# Side-chain swaps in an antibody Fv against Micrococcales glutaredoxin 2

The site on glutaredoxin 2 from Micrococcales posed a mixed chemical problem. A binder had to cover a nonpolar patch formed by helices while also meeting a loop in which tryptophan, arginine and aspartate lay close together, with a lysine just beyond. A charged side chain approaching that loop could meet attraction and repulsion at once.

Target sequence: MRRMTAPIGSPDVPAPPDVRVLLLERTGCHLCAEAREVLAGVCGPRGIRWVPVDVDESADLVAAYGELVPVVLVDGVPRGQWRIDPAKVAAAVDVTGS

Starting Fv: VH: QVQLQESGPGLVKPSETLSLTCTVSGFSISLYDLHWVRQAPGKGLEWLGVITFLEKTYYNTPFTSRLTISVDTSKNQFSLKLSSVTAADTAVYYCARGDDGAFEHWGQGTLVTVSS VL: EIVLTQSPDFQSVTPKEKVTITCRASQSVMKMLHWYQQKPDQSPKLLIKHASDLLSGIPSRFSGSGSGTDFTLTINSLEAEDAATYYCQQTLDYPLTFGQGTKLEIK

Structure prediction before any mutation:
């Protein structure tokens, strides 16, 4: 299913060092509050830090992701969008990157 | 295999509480949003509510004062209580699991009749 | 509350013909619109999620399209087993809502 895969030619999303989980979001995003709750609920108990990325701060990110937000990336891989499944995020973060 | 199955009394008297349990297998109940849907005979589908994986509840507007959805993770079960029932509450009741917002897995449904 | 209105309510169809069912939302649901098939005395079965994503195991004669407020389910060459009631559902906002249903019968 292509909705779980970044569009062809998508830019790498910059991330702080040692942060595995990113939430791509933008101002006015209807589902982003719920996506934040999903990440807090999955990542919090696991001691895993996650950070939001405002796609509007980069023209490349707007072009690639602006109509797809919210998107969850785990270790650079899209693991959910729009209504995010906690189980899919949990399975992805429980895999160690080593 | 993902399975959901509703259980509970098939007959409930008016003004009493309708109580149903959904028993699940093949997945961890604590990682999914869990829904109740009903269908009156010959009618369409009506969403009743959800309990999220964080145990937050959202109920359809007509049911906010009468509906309670709860989860028991130790038994892999979630339940529905609908108080003060009338004949209008006669329906087939389904439990369902949320998957990307949609309902990929449903129970078989159980008919509950509200009758004097 | 987002109201979904299906059209038609009922359709009698000859096998092998193309069937089109529409669903209109009272406000945009983006692509958070799903289609279900229900046969008598059975649970609903998810056919398509997110407007156009066909589930595994569903015959390719089924397809979905649309975004925002106007959505279409298409059965490209109707088979006898497709006689059923079809529902659209939005999952953008609570309360989640279903369309009123479209019943298809075989002529």
């Amino acid at each position: 299913m292509r909705r779980m895969t970044a569009p062809i030619g998508s830019p790498d999303v910059p991330a702080p060092p040692d942060v595995r989980v990113l939430l791509l979001e933008r101002t006015g995003c209807h589902l982003c509050a719920e996506a934040r709750e999903v990440l807090a609920g999955v990542c919090g108990p696991r001691g895993i830090r996650w950070v939001p990325v405002d796609v509007d701060e980069s023209a490349d990110l707007v072009a690639a992701y602006g109509e797809l937000v919210p998107v969850v990336l785990v270790d650079g891989v899209p693991r959910g969008q729009w209504r995010i499944d906690p189980a899919k995020v949990a399975a992805a973060v429980d895999v160690t990157g080593s | 295999q993902v399975q959901l199955q509703e259980s509970g009394p098939g007959l409930v008297k008016p003004s009493e509480t309708l109580s149903l349990t959904c028993t699940v297998s093949g997945f961890s109940i604590s990682l999914y949003d869990l829904h109740w849907v009903r269908q009156a005979p010959g009618k369409g589908l009506e969403w009743l509510g959800v309990i999220t994986f964080l145990e937050k509840t959202y109920y359809n507007t007509p049911f906010t004062s009468r509906l309670t959805i709860s989860v028991d993770t130790s038994k892999n079960q979630f339940s529905l209580k609908l108080s003060s029932v009338t004949a209008a509450d006669t329906a087939v009741y389904y439990c369902a699991r949320g998957d990307d917002g949609a309902f990929e897995h449903w129970g078989q449904g159980t008919l509950v009749t509200v009758s004097s | 509350e987002i109201v979904l209105t299906q059209s038609p309510d009922f359709q009698s169809v000859t096998p092998k013909e193309k069937v089109t069912i529409t669903c209109r939302a009272s406000q945009s649901v983006m692509k958070m619109l799903h289609w279900y098939q229900q046969k008598p005395d059975q649970s609903p079965k998810l056919l398509i999620k997110h407007a156009s994503d066909l589930l595994s195991g569903i015959p390719s004669r089924f397809s979905g399209s649309g975004s925002g407020t106007d959505f279409t389910l298409t059965i490209n060459s109707l088979e006898a087993e497709d006689a059923a009631t079809y529902y659209c559902q939005q999952t953008l906002d609570y309360p989640l809502t279903f369309g009123q249903g479209t019943k298809l019968e075989i002529k």

Residues are numbered sequentially along each chain, not by an antibody scheme. Every structure and outcome here came from computed models of the complex, and none was measured.

In the starting model, the heavy chain's CDR-H1 and CDR-H2 covered the helical patch, and CDR-H3 faced target Asp85 and Lys88. The light chain met target His30, Leu31, Trp82 and Arg83. Each mutant was made from, and compared with, the best design up to that point, called the reference.

## 1. Light Asp53

The first mutant carried glutamine in place of light Asp53, a CDR-L2 residue with no lasting contact with the target. Predicted binding was essentially unchanged, and the starting design remained the reference. Glutamine did not engage the target either, so the charge at this position probably mattered little.

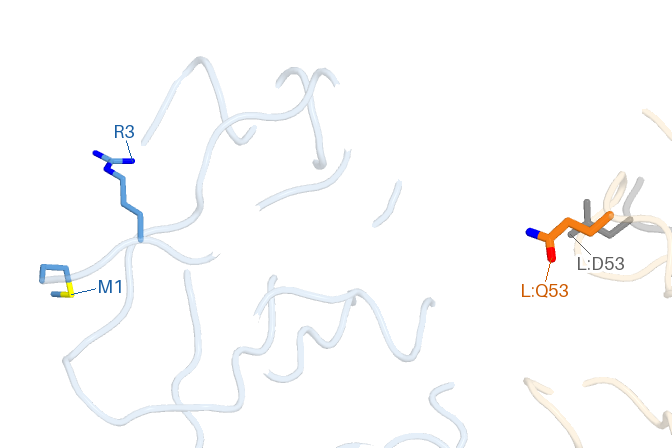
Glutamine (orange, the new side chain) in place of light Asp53 (gray, the old), with target Met1 and Arg3 in blue. Each close-up shows one of several predicted models, with close polar atoms joined by dashes; some don't hold up in repeat predictions, and the text doesn't count them.

## 2. Heavy Asp100

Tyrosine was put in place of heavy Asp100 in CDR-H3. The aspartate formed a salt bridge with target Lys88 and a backbone hydrogen bond to target Asp85, whose negative charge lay near its own. The swap was predicted to be strongly deleterious and was dropped. The complex could not be modelled reliably, but loss of the salt bridge and the bulk of the ring were both plausible causes.

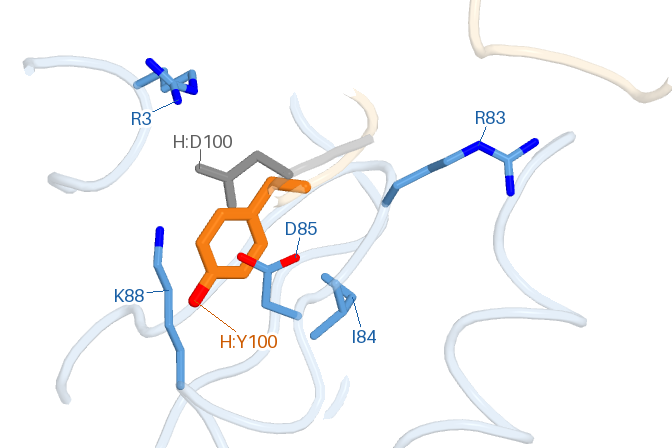
Tyrosine in place of heavy Asp100, overlaid on the reference pose, with target Arg83, Asp85 and Lys88.

## 3. Heavy Asp100

The same aspartate, lying between target Asp85 and Lys88, was next lengthened by a methylene group, giving glutamate in place of heavy Asp100. This mutant was predicted to bind more tightly and became the reference. Glutamate kept the salt bridge and the backbone hydrogen bond, and it also packed against target Asp85, although the two acids remained close. The longer arm may have reached the lysine more comfortably while burying more surface.

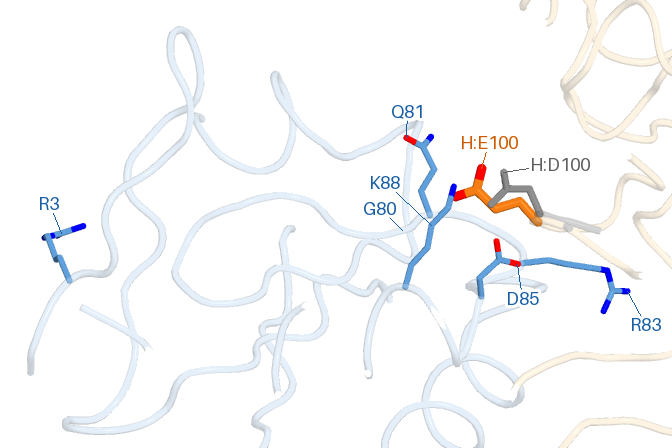
Glutamate in place of heavy Asp100, with target Gln81, Arg83, Asp85 and Lys88.

## 4. Heavy Glu55

Glycine in place of heavy Glu55 removed a CDR-H2 side chain that had no stable partner on the target. The swap was predicted to be neutral and was not kept. Glycine likewise stayed clear of the target, and the loop apparently tolerated both the lost charge and the added flexibility.

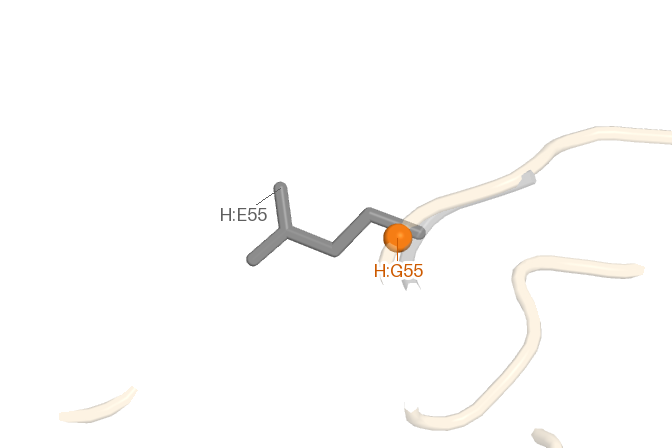
Glycine in place of heavy Glu55, with no target residue near enough to be shown.

## 5. Light Met32

In CDR-L1, leucine was put in place of light Met32, which rested against target Trp82 and Arg83. Predicted affinity was higher, and the swap was carried forward. Leucine retained only the tryptophan contact, so the gain did not come from reaching more residues. Its branched, less flexible side chain may have fitted the indole better or lost less freedom on binding.

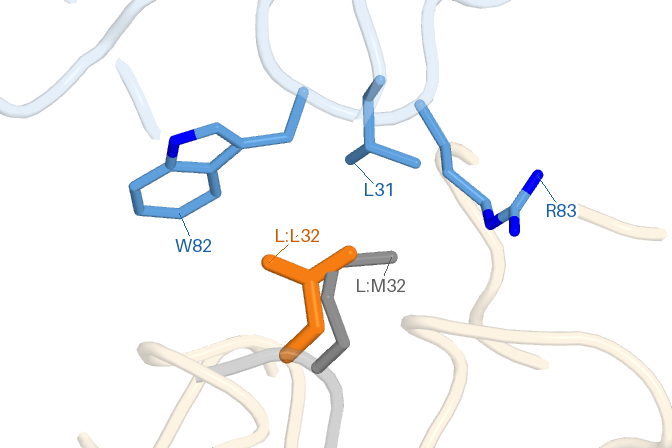
Leucine in place of light Met32, with target Leu31, Trp82 and Arg83.

## 6. Heavy Leu31

This mutant had asparagine in place of heavy Leu31. The CDR-H1 leucine covered target Ala87 and Ala90 and shared a main-chain hydrogen bond with the former. Predicted binding was reduced, so leucine stayed. Asparagine preserved the hydrogen bond and the packing at Ala87 but lost Ala90. A polar amide was probably a poor match for alanine methyl groups, which offer nothing to replace the water it sheds.

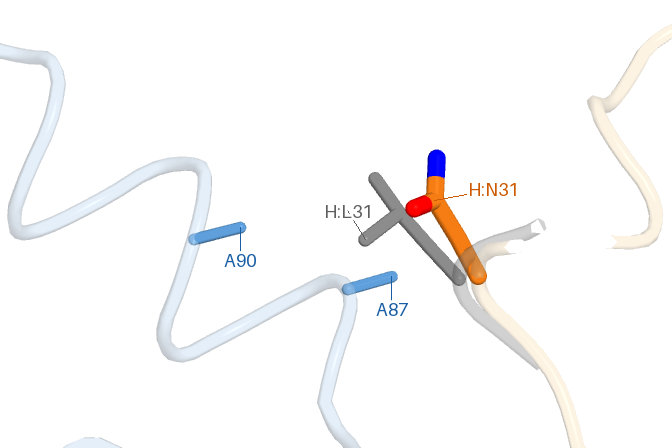
Asparagine in place of heavy Leu31, with target Ala87 and Ala90.

## 7. Heavy Phe53 and Gly101

Isoleucine in place of heavy Phe53 was combined with aspartate in place of heavy Gly101. The CDR-H2 phenylalanine lay across target Val38, Gly41, Val42 and Pro86, while the CDR-H3 glycine just grazed target Arg83. The mutant was predicted to bind much more weakly and was set aside. No dependable binding geometry emerged. Isoleucine may have failed to cover the patch as a flat ring could, or aspartate may have crowded CDR-H3, but the effects could not be separated.

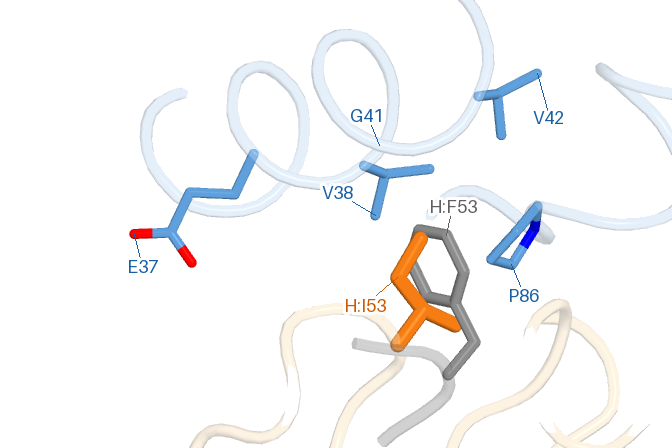
Isoleucine in place of heavy Phe53, with target Glu37, Val38, Gly41, Val42 and Pro86.

## 8. Heavy Glu100 and Gly101

CDR-H3 received phenylalanine in place of heavy Glu100 and tyrosine in place of heavy Gly101. The glutamate engaged target Asp85 and Lys88, and the glycine brushed target Arg83. Predicted affinity was far lower, and neither swap was kept. The Fv's position on the target became uncertain. As in mutant 2, a ring had replaced the acid that paired with the lysine, though added bulk at the glycine could also have contributed.

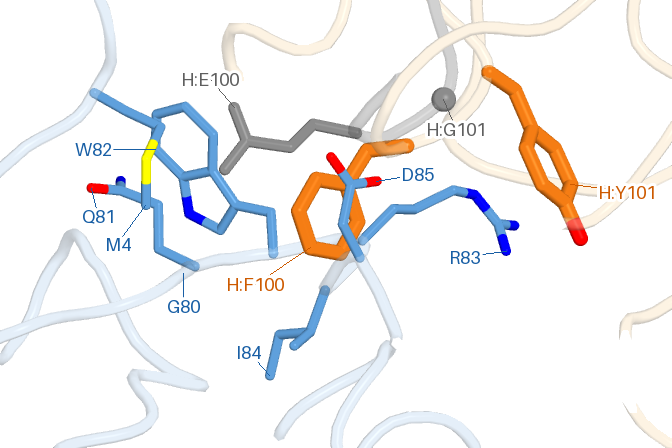
Phenylalanine and tyrosine in place of heavy Glu100 and Gly101, overlaid on the reference pose, with target Gly80 through Asp85.

## 9. Light His50

Lysine was put in place of light His50, a CDR-L2 residue that leaned on target Trp82. Predicted binding was sharply reduced, and histidine was retained. Lysine still touched the tryptophan. Elsewhere, light Leu32 gained contact with target Arg83, and heavy Leu31 lost its main-chain hydrogen bond to target Ala87. These shifts hardly explained so large a drop. An extra positive charge may have been unwelcome on a surface that already carried light Lys31 and Lys49.

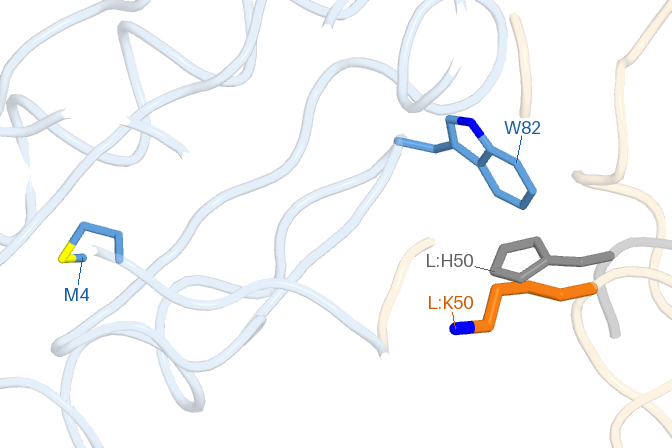
Lysine in place of light His50, with target Met4 and Trp82.

## 10. Heavy Asp99 and light Tyr94

Asparagine went in place of both heavy Asp99 and light Tyr94. The CDR-H3 aspartate sat near the like charge of target Asp85, and the CDR-L3 tyrosine made only glancing contact with target Glu34 and Arg83. Together the swaps were predicted to be highly deleterious, and the reference stood. The model gave no trustworthy placement from which to read contacts. Removing a repulsion seemed unlikely to hurt, which cast suspicion on the lost tyrosine, but this pair alone could not settle the matter.

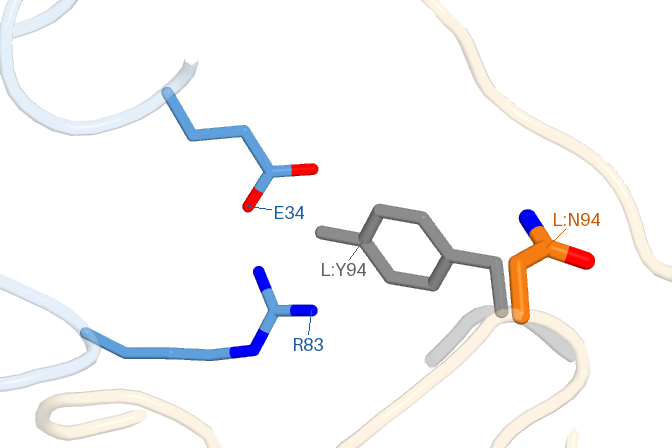
Asparagine in place of light Tyr94, overlaid on the reference pose, with target Glu34 and Arg83.

## 11. Heavy Glu100

Asparagine in place of heavy Glu100 set a neutral amide where the acid had paired with target Lys88 and lain against target Asp85. The mutant was predicted to bind more weakly, so glutamate stayed. Asparagine kept the backbone hydrogen bond to Asp85 and bonded to the main chain of target Gln81 and Arg83. However, the salt bridge and the packing on Asp85 disappeared, as did the packing of light Asp93 on target His30. The new hydrogen bonds apparently could not make up for the charge pair.

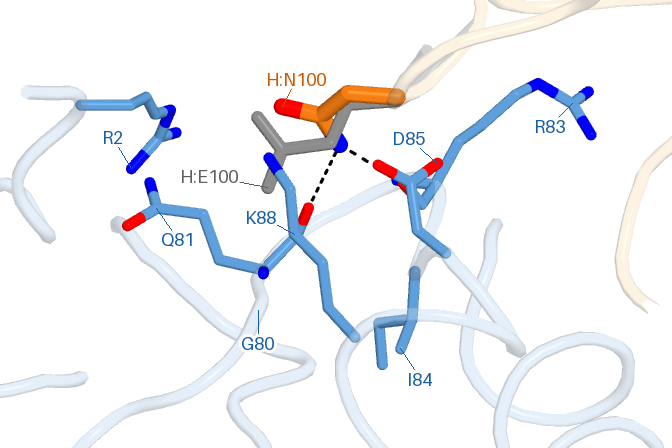
Asparagine in place of heavy Glu100, with target Gln81, Arg83, Asp85 and Lys88.

## 12. Heavy Gly98 and light Leu96

This mutant combined glutamate in place of heavy Gly98 with phenylalanine in place of light Leu96. The CDR-H3 glycine scarcely reached target Asp85, and the CDR-L3 leucine had no consistent contact. Predicted binding was improved, and both swaps entered the reference. The phenylalanine packed against target Arg83, while the glutamate lightly touched that arginine and Asp85. An aromatic ring and a nearby acid can each favor an arginine, so either swap or both may have supplied the gain.

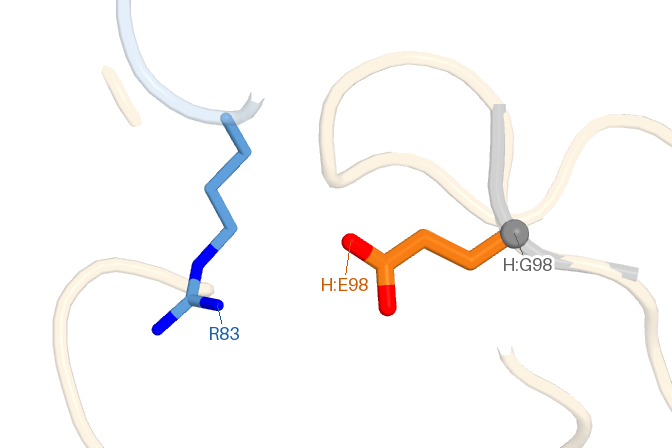
Glutamate in place of heavy Gly98, with target Arg83.

## 13. Heavy Asp99

Asparagine in place of heavy Asp99 now came alone, neutralizing the acid beside target Asp85. Predicted affinity was about the same, and the swap was not adopted. A hydrogen bond to Asp85 replaced the like-charge pairing, which suggested that the repulsion had cost little. The result also pointed to light Tyr94 as the likelier source of the loss in mutant 10, although the reference had since changed.

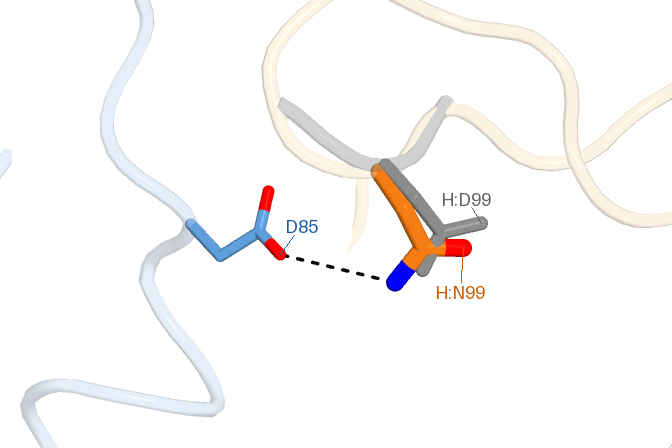
Asparagine in place of heavy Asp99, with target Asp85.

## 14. Heavy Leu31

Methionine was put in place of heavy Leu31, which lay over target Ala87 and Ala90. The swap was predicted to be neutral, and leucine remained. Methionine covered target Pro86 and Ala87, giving up Ala90 and the main-chain hydrogen bond to Ala87. Set beside the asparagine of mutant 6, this implied that nonpolar character mattered more here than the exact contacts.

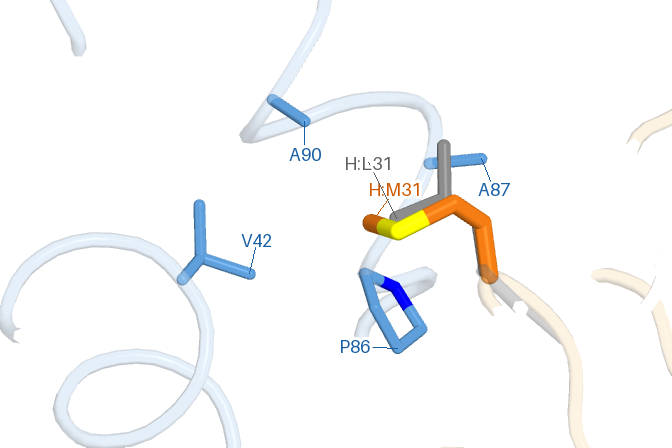
Methionine in place of heavy Leu31, with target Val42, Pro86, Ala87 and Ala90.

## 15. Heavy Tyr32

Phenylalanine in place of heavy Tyr32 took the hydroxyl off a CDR-H1 ring that rested on target Ala87. Predicted binding was unchanged, as was the reference. The ring still met the alanine, so the hydroxyl appeared dispensable.

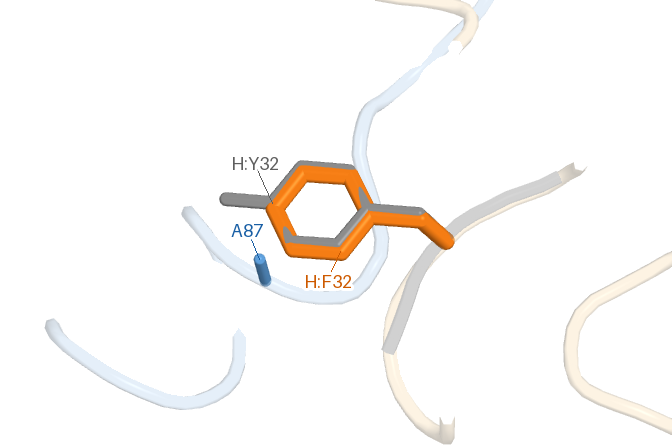
Phenylalanine in place of heavy Tyr32, with target Ala87.

## 16. Light His50

Valine was tried in place of light His50, which adjoined target Trp82. The mutant was predicted to bind about as tightly as the reference and was not taken further. Valine maintained the tryptophan contact. A ring thus seemed unnecessary, and the penalty for lysine in mutant 9 more likely arose from its charge or length.

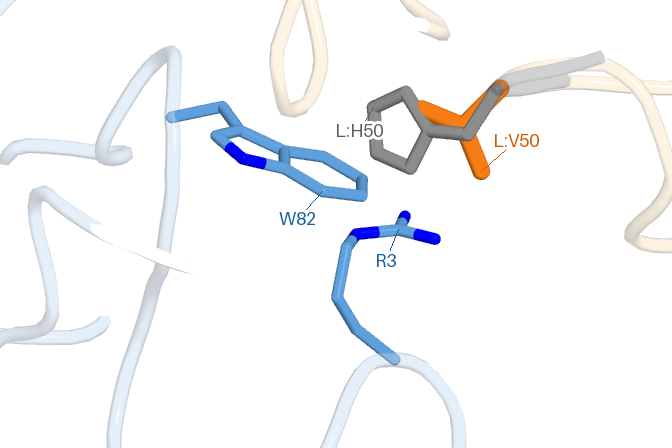
Valine in place of light His50, with target Arg3 and Trp82.

## 17. Heavy Glu98

Aspartate in place of heavy Glu98 shortened an acid that skimmed target Arg83 and Asp85. Predicted affinity hardly moved, and glutamate was kept. The aspartate's charge lay close to target Asp85, while heavy Glu100 regained packing on that residue. These effects may have offset each other, or both may have been small.

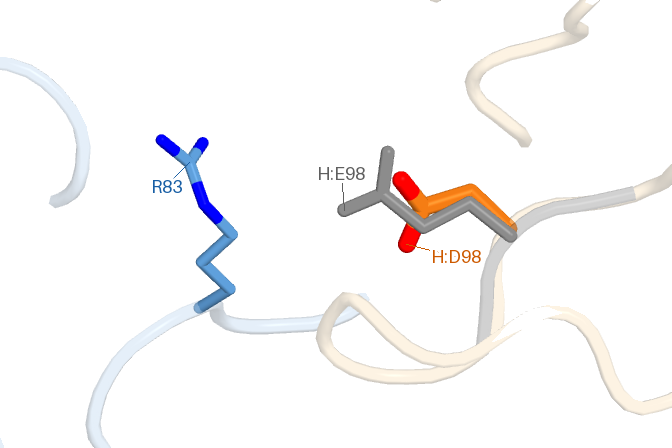
Aspartate in place of heavy Glu98, with target Arg83.

## 18. Heavy Asp99

Phenylalanine was put in place of heavy Asp99, the acid neighboring target Asp85. This swap was predicted to be deleterious and was discarded. The ring packed against Asp85, and light Met30 gained contact with target Trp82. Because asparagine had been tolerated, the lost charge was an unlikely cause. More probably, the ring screened the target's carboxylate from water without offering it a hydrogen bond.

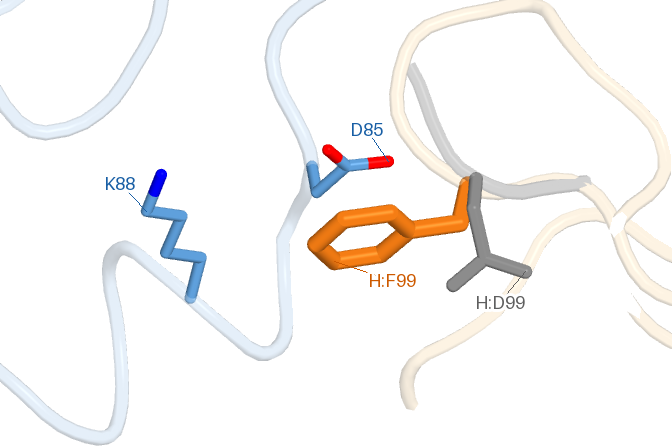
Phenylalanine in place of heavy Asp99, with target Asp85 and Lys88.

## The resulting design

Mutant 12 was the best design overall. It carried glutamate in place of both heavy Gly98 and heavy Asp100, leucine in place of light Met32, and phenylalanine in place of light Leu96. Its predicted binding was greatly improved over the start, and its interface was modelled with confidence.

Final Fv: VH: QVQLQESGPGLVKPSETLSLTCTVSGFSISLYDLHWVRQAPGKGLEWLGVITFLEKTYYNTPFTSRLTISVDTSKNQFSLKLSSVTAADTAVYYCAREDEGAFEHWGQGTLVTVSS VL: EIVLTQSPDFQSVTPKEKVTITCRASQSVMKLLHWYQQKPDQSPKLLIKHASDLLSGIPSRFSGSGSGTDFTLTINSLEAEDAATYYCQQTLDYPFTFGQGTKLEIK

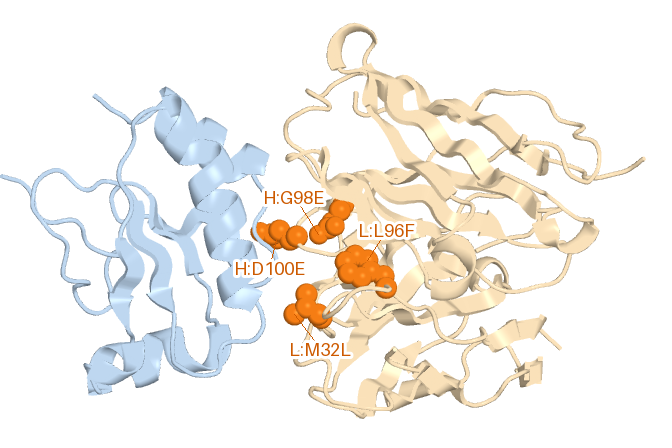
The whole final complex, with the target pale blue, the Fv pale orange and the side chains that differ from the start as orange spheres.

## What the target asked of a binder

At the charged loop, the predictions favored an acid at heavy position 100 to pair with target Lys88, with glutamate ahead of aspartate. Beside target Asp85, heavy position 99 accepted a small polar residue, charged or neutral. Around target Arg83, light Phe96 and an acid at heavy position 98 were favored as a pair. Light Thr91 and Leu92 made backbone hydrogen bonds to that arginine, light Asp93 bonded to target His30, and heavy Lys56 paired with target Glu37, but none of these was varied.

On the nonpolar surfaces, the predictions favored leucine or methionine at heavy position 31, and either tyrosine or phenylalanine served at heavy position 32. Target Trp82 was best met by leucine at light position 32, with histidine or valine at light position 50. Heavy Phe53, heavy Gly101 and light Tyr94 seemed prudent to keep, though each was changed only alongside another residue. Swaps away from the interface, at light position 53 and heavy position 55, made no appreciable difference.

The predictions argued against aromatic rings at heavy positions 99 and 100, asparagine at heavy positions 31 and 100, and lysine at light position 50. New contacts alone did not ensure higher predicted affinity, which appeared to depend more on matching each side chain's charge and polarity to the surface it covered.